Q: The target is the Na+-translocating membrane potential-generating system MpsC domain-containing protein from Bacillales.

Target sequence: MNTIDTHTKEQQFSNLVRSYRKEYVGKGPNSIRVSFKDNWAIAHMTGVLSKVESFYLNDKRNESMLHYTRTEKIKQMYKEIDVNEMESLVGAKFVKLFTDIDLNDDEVISIFVFDKSIE

Starting nanobody: EVQLVESGGGVVQPGGSLRLSCAASGFTFRYRGMYWYRQAAGIERELIAYIGVLGSTYYVDSVKGRFTISRDNSENTMYLQMNSLRAEDTGLYYCARGKHPSGLPLELGLEDFHWGQGTLVTVSS

All structures and outcomes here are computed predictions, not measurements.

The first candidate is H to D at position 100, in CDR3, where histidine only grazes target N84 and E87. What happens?

A: The mutation is expected to reduce affinity greatly, so the starting design remains the parent sequence. No reliable binding arrangement emerges. One possible reason is repulsion between aspartate and target E87.

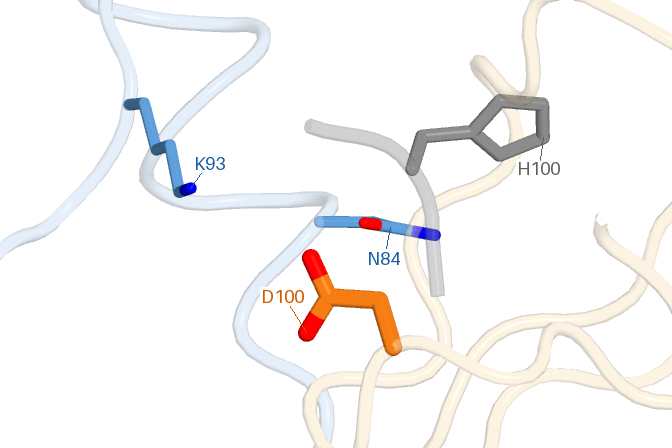
H to D at position 100, overlaid on the parent pose, with the old side chain gray, the new one orange and target N84 and K93 blue. Only one of the repeated predictions is pictured each time, with dashes for its possible hydrogen bonds; a bond that most other predictions lack is treated as absent in the text.

Q: In CDR1, binder R30 rests against target Y24 and hydrogen-bonds to the backbone of target E23, while its own backbone bonds to Y24. What about R to S at position 30?

A: This is expected to enhance affinity, and the candidate becomes the parent sequence. Serine keeps only the backbone bond, and binder V53 loses contact with target D82. However, binder S56, P101 and S102 gain hydrogen bonds to target E85, V83 and E87, respectively. Removing the long arginine may let the other loops settle better.

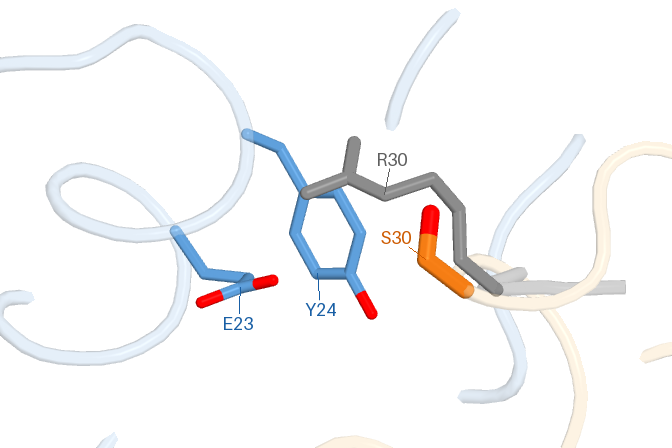
R to S at position 30, with target E23 and Y24.

Q: Next is G to I at position 103, in CDR3, where the backbone hydrogen-bonds to target N84 and E87. How does it fare?

A: A large drop in affinity is predicted, so glycine stays. The bond to target N84 survives, but binder residues 102 and 103 lose their bonds to E87, and binder P101 loses contact with target E80 and its bond to V83. Branched isoleucine probably distorts the loop.

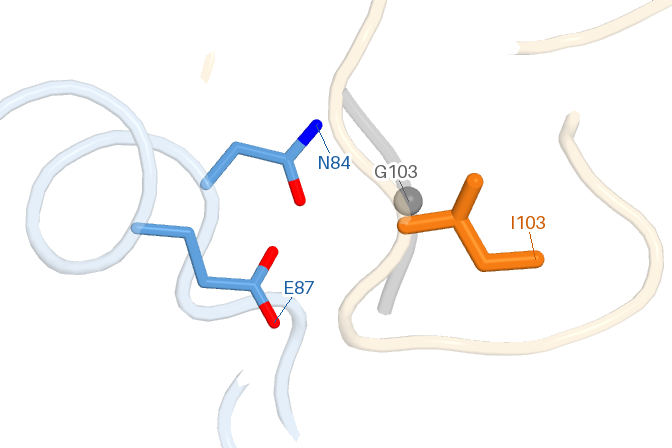
G to I at position 103, with target N84 and E87.

Q: In CDR2, binder V53 lies against target Y24, and its backbone bonds to target E85. What does V to W at position 53 do?

A: It is expected to reduce affinity and is not kept. Tryptophan contacts target Y20, E23, I81 and D82 and bonds to the D82 backbone. But binder L54, though now touching target E23, loses its hold on E85, and binder S30 loses its bond to target Y24. The large ring seems to gain contacts by displacing its neighbors.

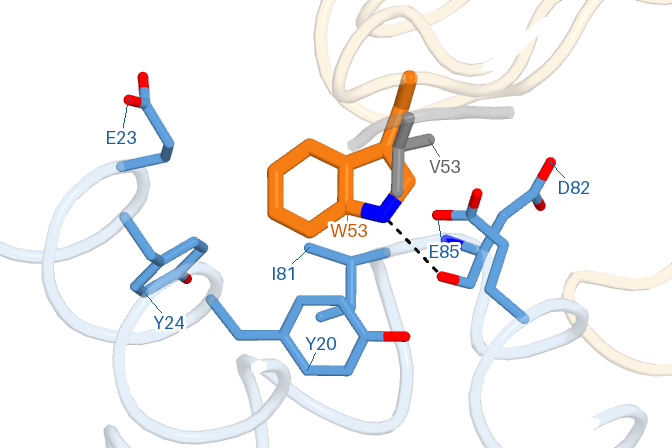
V to W at position 53, with target Y20, E23, Y24, I81, D82 and E85.

Q: And G to K at position 52, where the CDR2 glycine just brushes target E85?

A: Predicted affinity falls sharply, leaving the parent sequence unchanged. The candidate cannot be placed on the target with confidence. Although lysine could in principle pair with glutamate, there may be no room for it here.

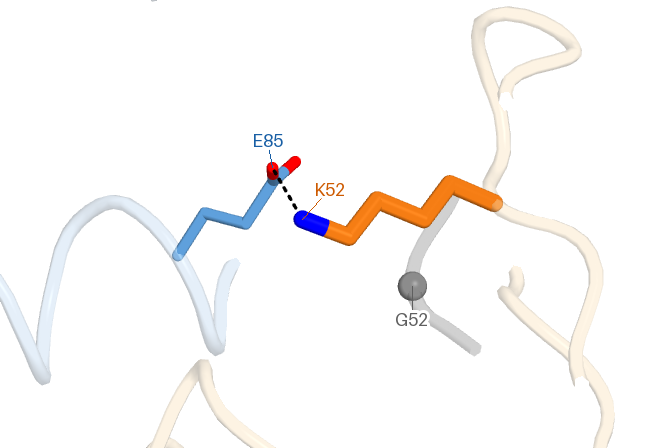
G to K at position 52, with target E85.

Q: Binder L54, in CDR2, nestles against target S19, Y20 and E85, with a backbone bond to E85. What follows from L to D at position 54?

A: This mutation is expected to reduce affinity greatly, so leucine remains. No dependable complex is predicted. Aspartate likely sacrifices nonpolar packing while putting a negative charge beside target E85.

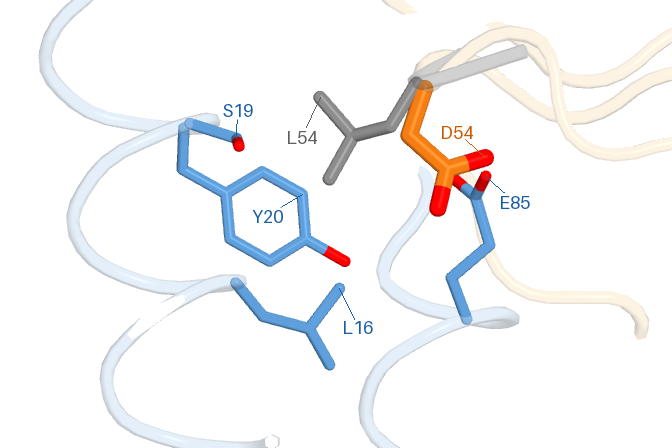
L to D at position 54, overlaid on the parent pose, with target L16, S19, Y20 and E85.

Q: What about S to Y at position 102, in CDR3, where serine hydrogen-bonds to target E87?

A: Much weaker binding is expected, and serine stays. The binder's placement becomes uncertain, so there are no new contacts to interpret. The rigid aromatic ring may be hard to accommodate.

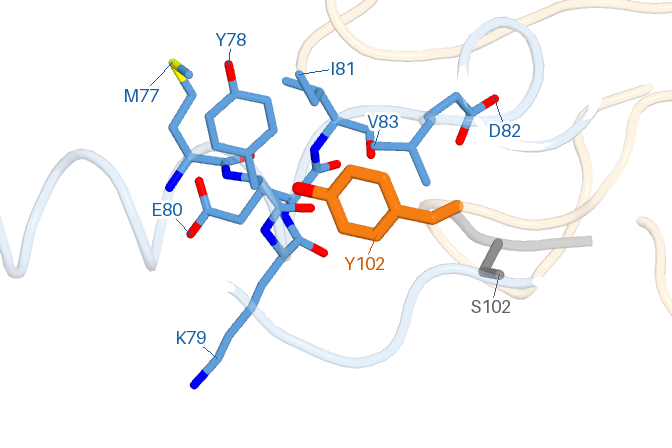
S to Y at position 102, overlaid on the parent pose, with target residues M77 through V83.

Q: Further along CDR3, binder P105 sits against target N84. How does P to I at position 105 compare?

A: Isoleucine is expected to enhance affinity, and it joins S30 in the parent sequence. It still contacts target N84, while neighboring binder L104 gains packing against target G91 and A92. Releasing proline's backbone constraint may help that leucine reach the surface.

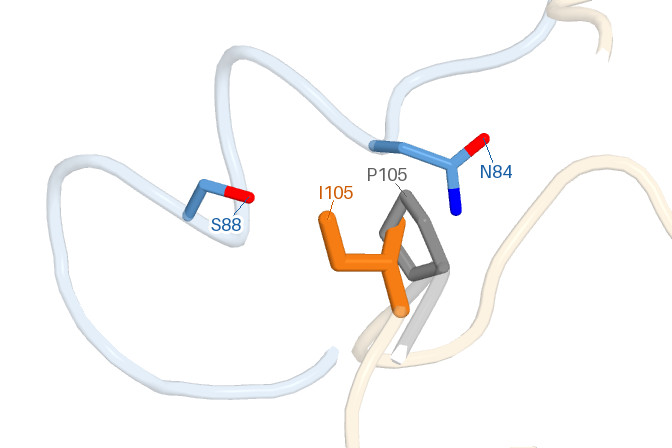
P to I at position 105, with target N84 and S88.

Q: In CDR1, binder Y31 contacts target Y24, E80 and I81, and its backbone bonds to that of target D82. What happens with Y to A at position 31?

A: The prediction is a large loss of affinity, so the mutation is dropped. Alanine retains the backbone bond and the contact with target I81, but no longer reaches Y24 or E80. This suggests that the ring's packing matters.

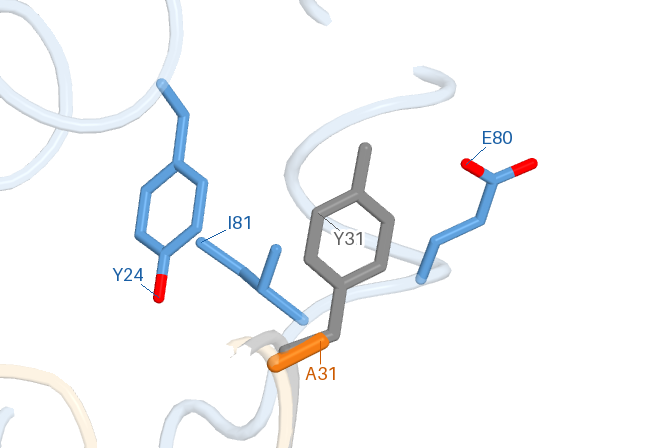
Y to A at position 31, with target Y24, E80 and I81.

Q: And Y to F at position 31, starting from those same tyrosine contacts?

A: Expected affinity is about the same, and the parent sequence keeps tyrosine. Phenylalanine preserves the packing against target Y24, E80 and I81 and the backbone bond to D82. Taken with the alanine result, this implies that the ring is important and the hydroxyl dispensable.

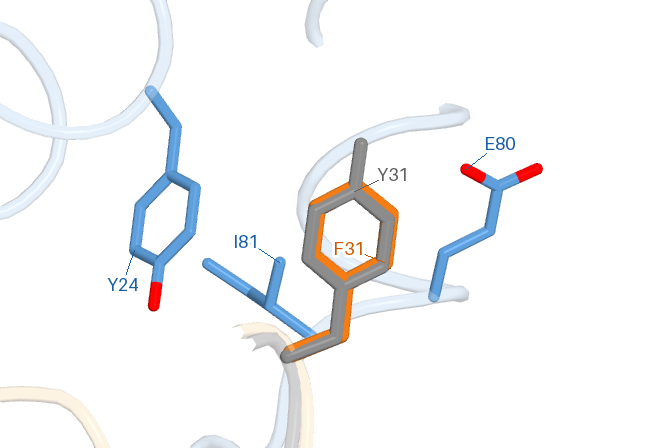
Y to F at position 31, with target Y24, E80 and I81.

Q: Binder P101, in CDR3, bonds backbone to backbone with target V83. What does P to S at position 101 do?

A: It leaves predicted affinity essentially unchanged, so proline stays. Serine keeps that bond and adds another to the backbone of target K79. Greater loop flexibility might offset the gain, but the contacts alone do not explain the tie.

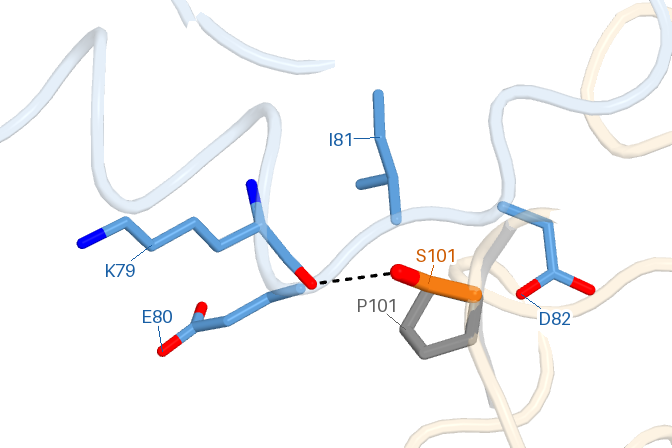
P to S at position 101, with target K79, E80, I81 and D82.

Q: How about G to S at position 103, the glycine whose backbone bonds to target N84 and E87?

A: Serine is expected to reduce affinity and is not carried forward. Those bonds persist, but the surroundings shift. Binder V53 and P101 lose their backbone bonds to target E85 and V83 and lean on D82 instead, while binder L104 trades target G91 for K93. Since isoleucine also does poorly, the loop probably depends on glycine's small size or backbone freedom.

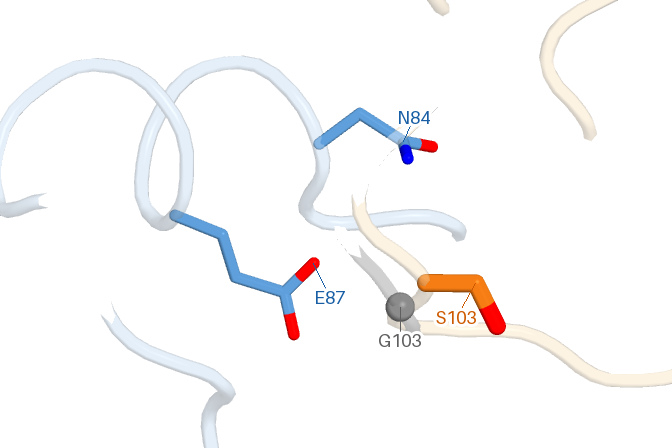
G to S at position 103, with target N84 and E87.

Q: In CDR2, binder S56 touches target E85 and hydrogen-bonds to it through both side chain and backbone. What comes of S to K at position 56?

A: Reduced affinity is expected, so the parent sequence stands. Lysine still touches target E85, but the hydrogen bonds vanish, as does the backbone bond from binder G55. A small hydroxyl side chain apparently cradles this glutamate better than a long, positive one.

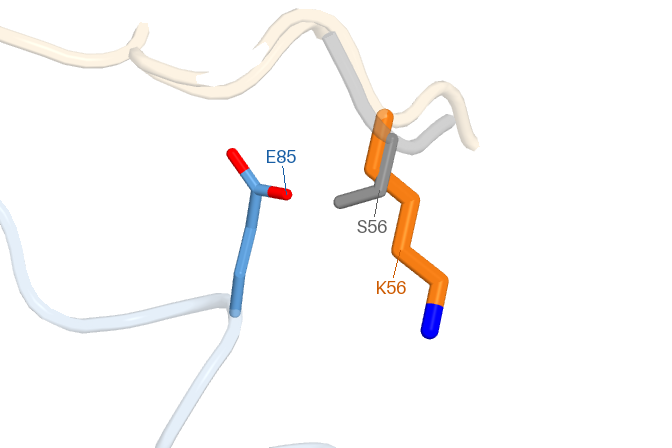
S to K at position 56, with target E85.

Q: What about P to E at position 101, where proline has its backbone bond to target V83?

A: That is expected to reduce affinity greatly, and proline is retained. No convincing bound arrangement appears. Because serine is tolerated, the likely problem is glutamate's length or its charge near target E80 and D82.

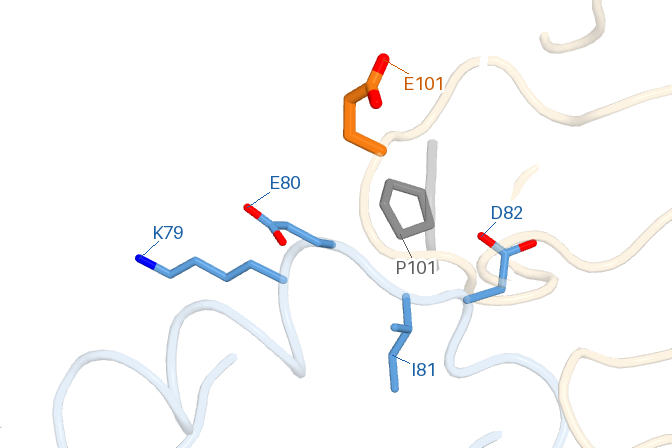
P to E at position 101, overlaid on the parent pose, with target K79, E80, I81 and D82.

Q: In the current parent sequence, S102 only skims target V83, N84, E87, K93 and F94. How does S to R at position 102 fare?

A: No appreciable change in affinity is expected, so serine stays. Arginine bonds to the backbones of target Y78 and F94 and lies against F94. Binder Y50 also gains a bond to target N84, and binder P101 a contact with target D82. The cost of immobilizing arginine may cancel these gains. Its tolerance suggests that tyrosine's problem here is shape more than size.

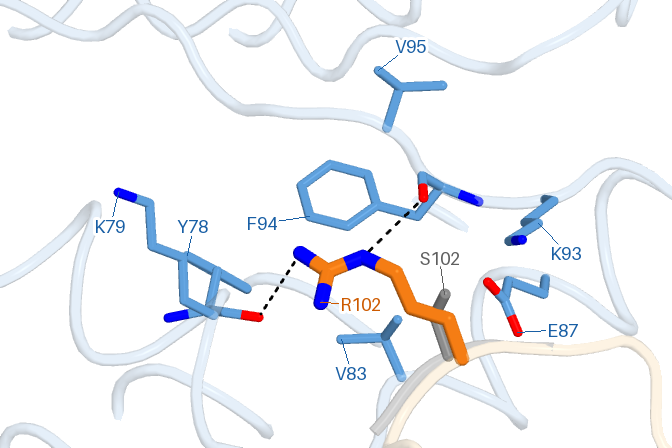
S to R at position 102, with target Y78, K79, V83, E87, K93, F94 and V95.

Q: Which design is best overall?

A: The one combining R to S at position 30 with P to I at position 105. Together they are expected to enhance affinity greatly over the start, though the modelled interface is only moderately confident.

Final sequence: EVQLVESGGGVVQPGGSLRLSCAASGFTFSYRGMYWYRQAAGIERELIAYIGVLGSTYYVDSVKGRFTISRDNSENTMYLQMNSLRAEDTGLYYCARGKHPSGLILELGLEDFHWGQGTLVTVSS

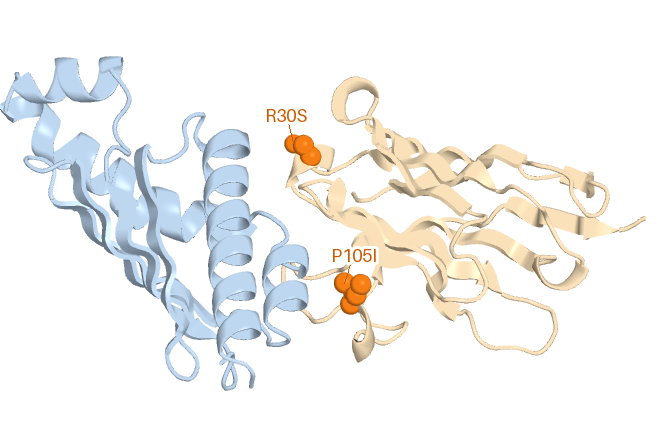
The final complex, with the target pale blue, the binder pale orange and the side chains changed at positions 30 and 105 as orange spheres.

Q: What does this target want from a binder?

A: The predictions favor loops that offer backbone hydrogen bonds to the target's acidic stretch from D82 to E87, with nonpolar packing alongside.

In CDR1, they favor serine over arginine at 30 and an aromatic ring at 31 against target Y24, E80 and I81. Binder R32 adds a salt bridge to target D82, though no candidate tests it. In CDR2, they favor glycine at 52, compact valine at 53, leucine at 54 against target S19 and Y20, and serine at 56, keeping the loop wrapped around target E85. In CDR3, they favor histidine over aspartate at 100, proline or serine at 101, serine or arginine at 102, glycine at 103 and isoleucine at 105, with binder L104 reaching target G91 and A92.

They disfavor acidic side chains at binder positions 54, 100 and 101, large rings at 53 and 102, and loss of the ring at 31. Positive charge is no general answer to this acidic surface either: lysine at 52 or 56 is expected to reduce affinity, probably because preserving the loop's fit matters more.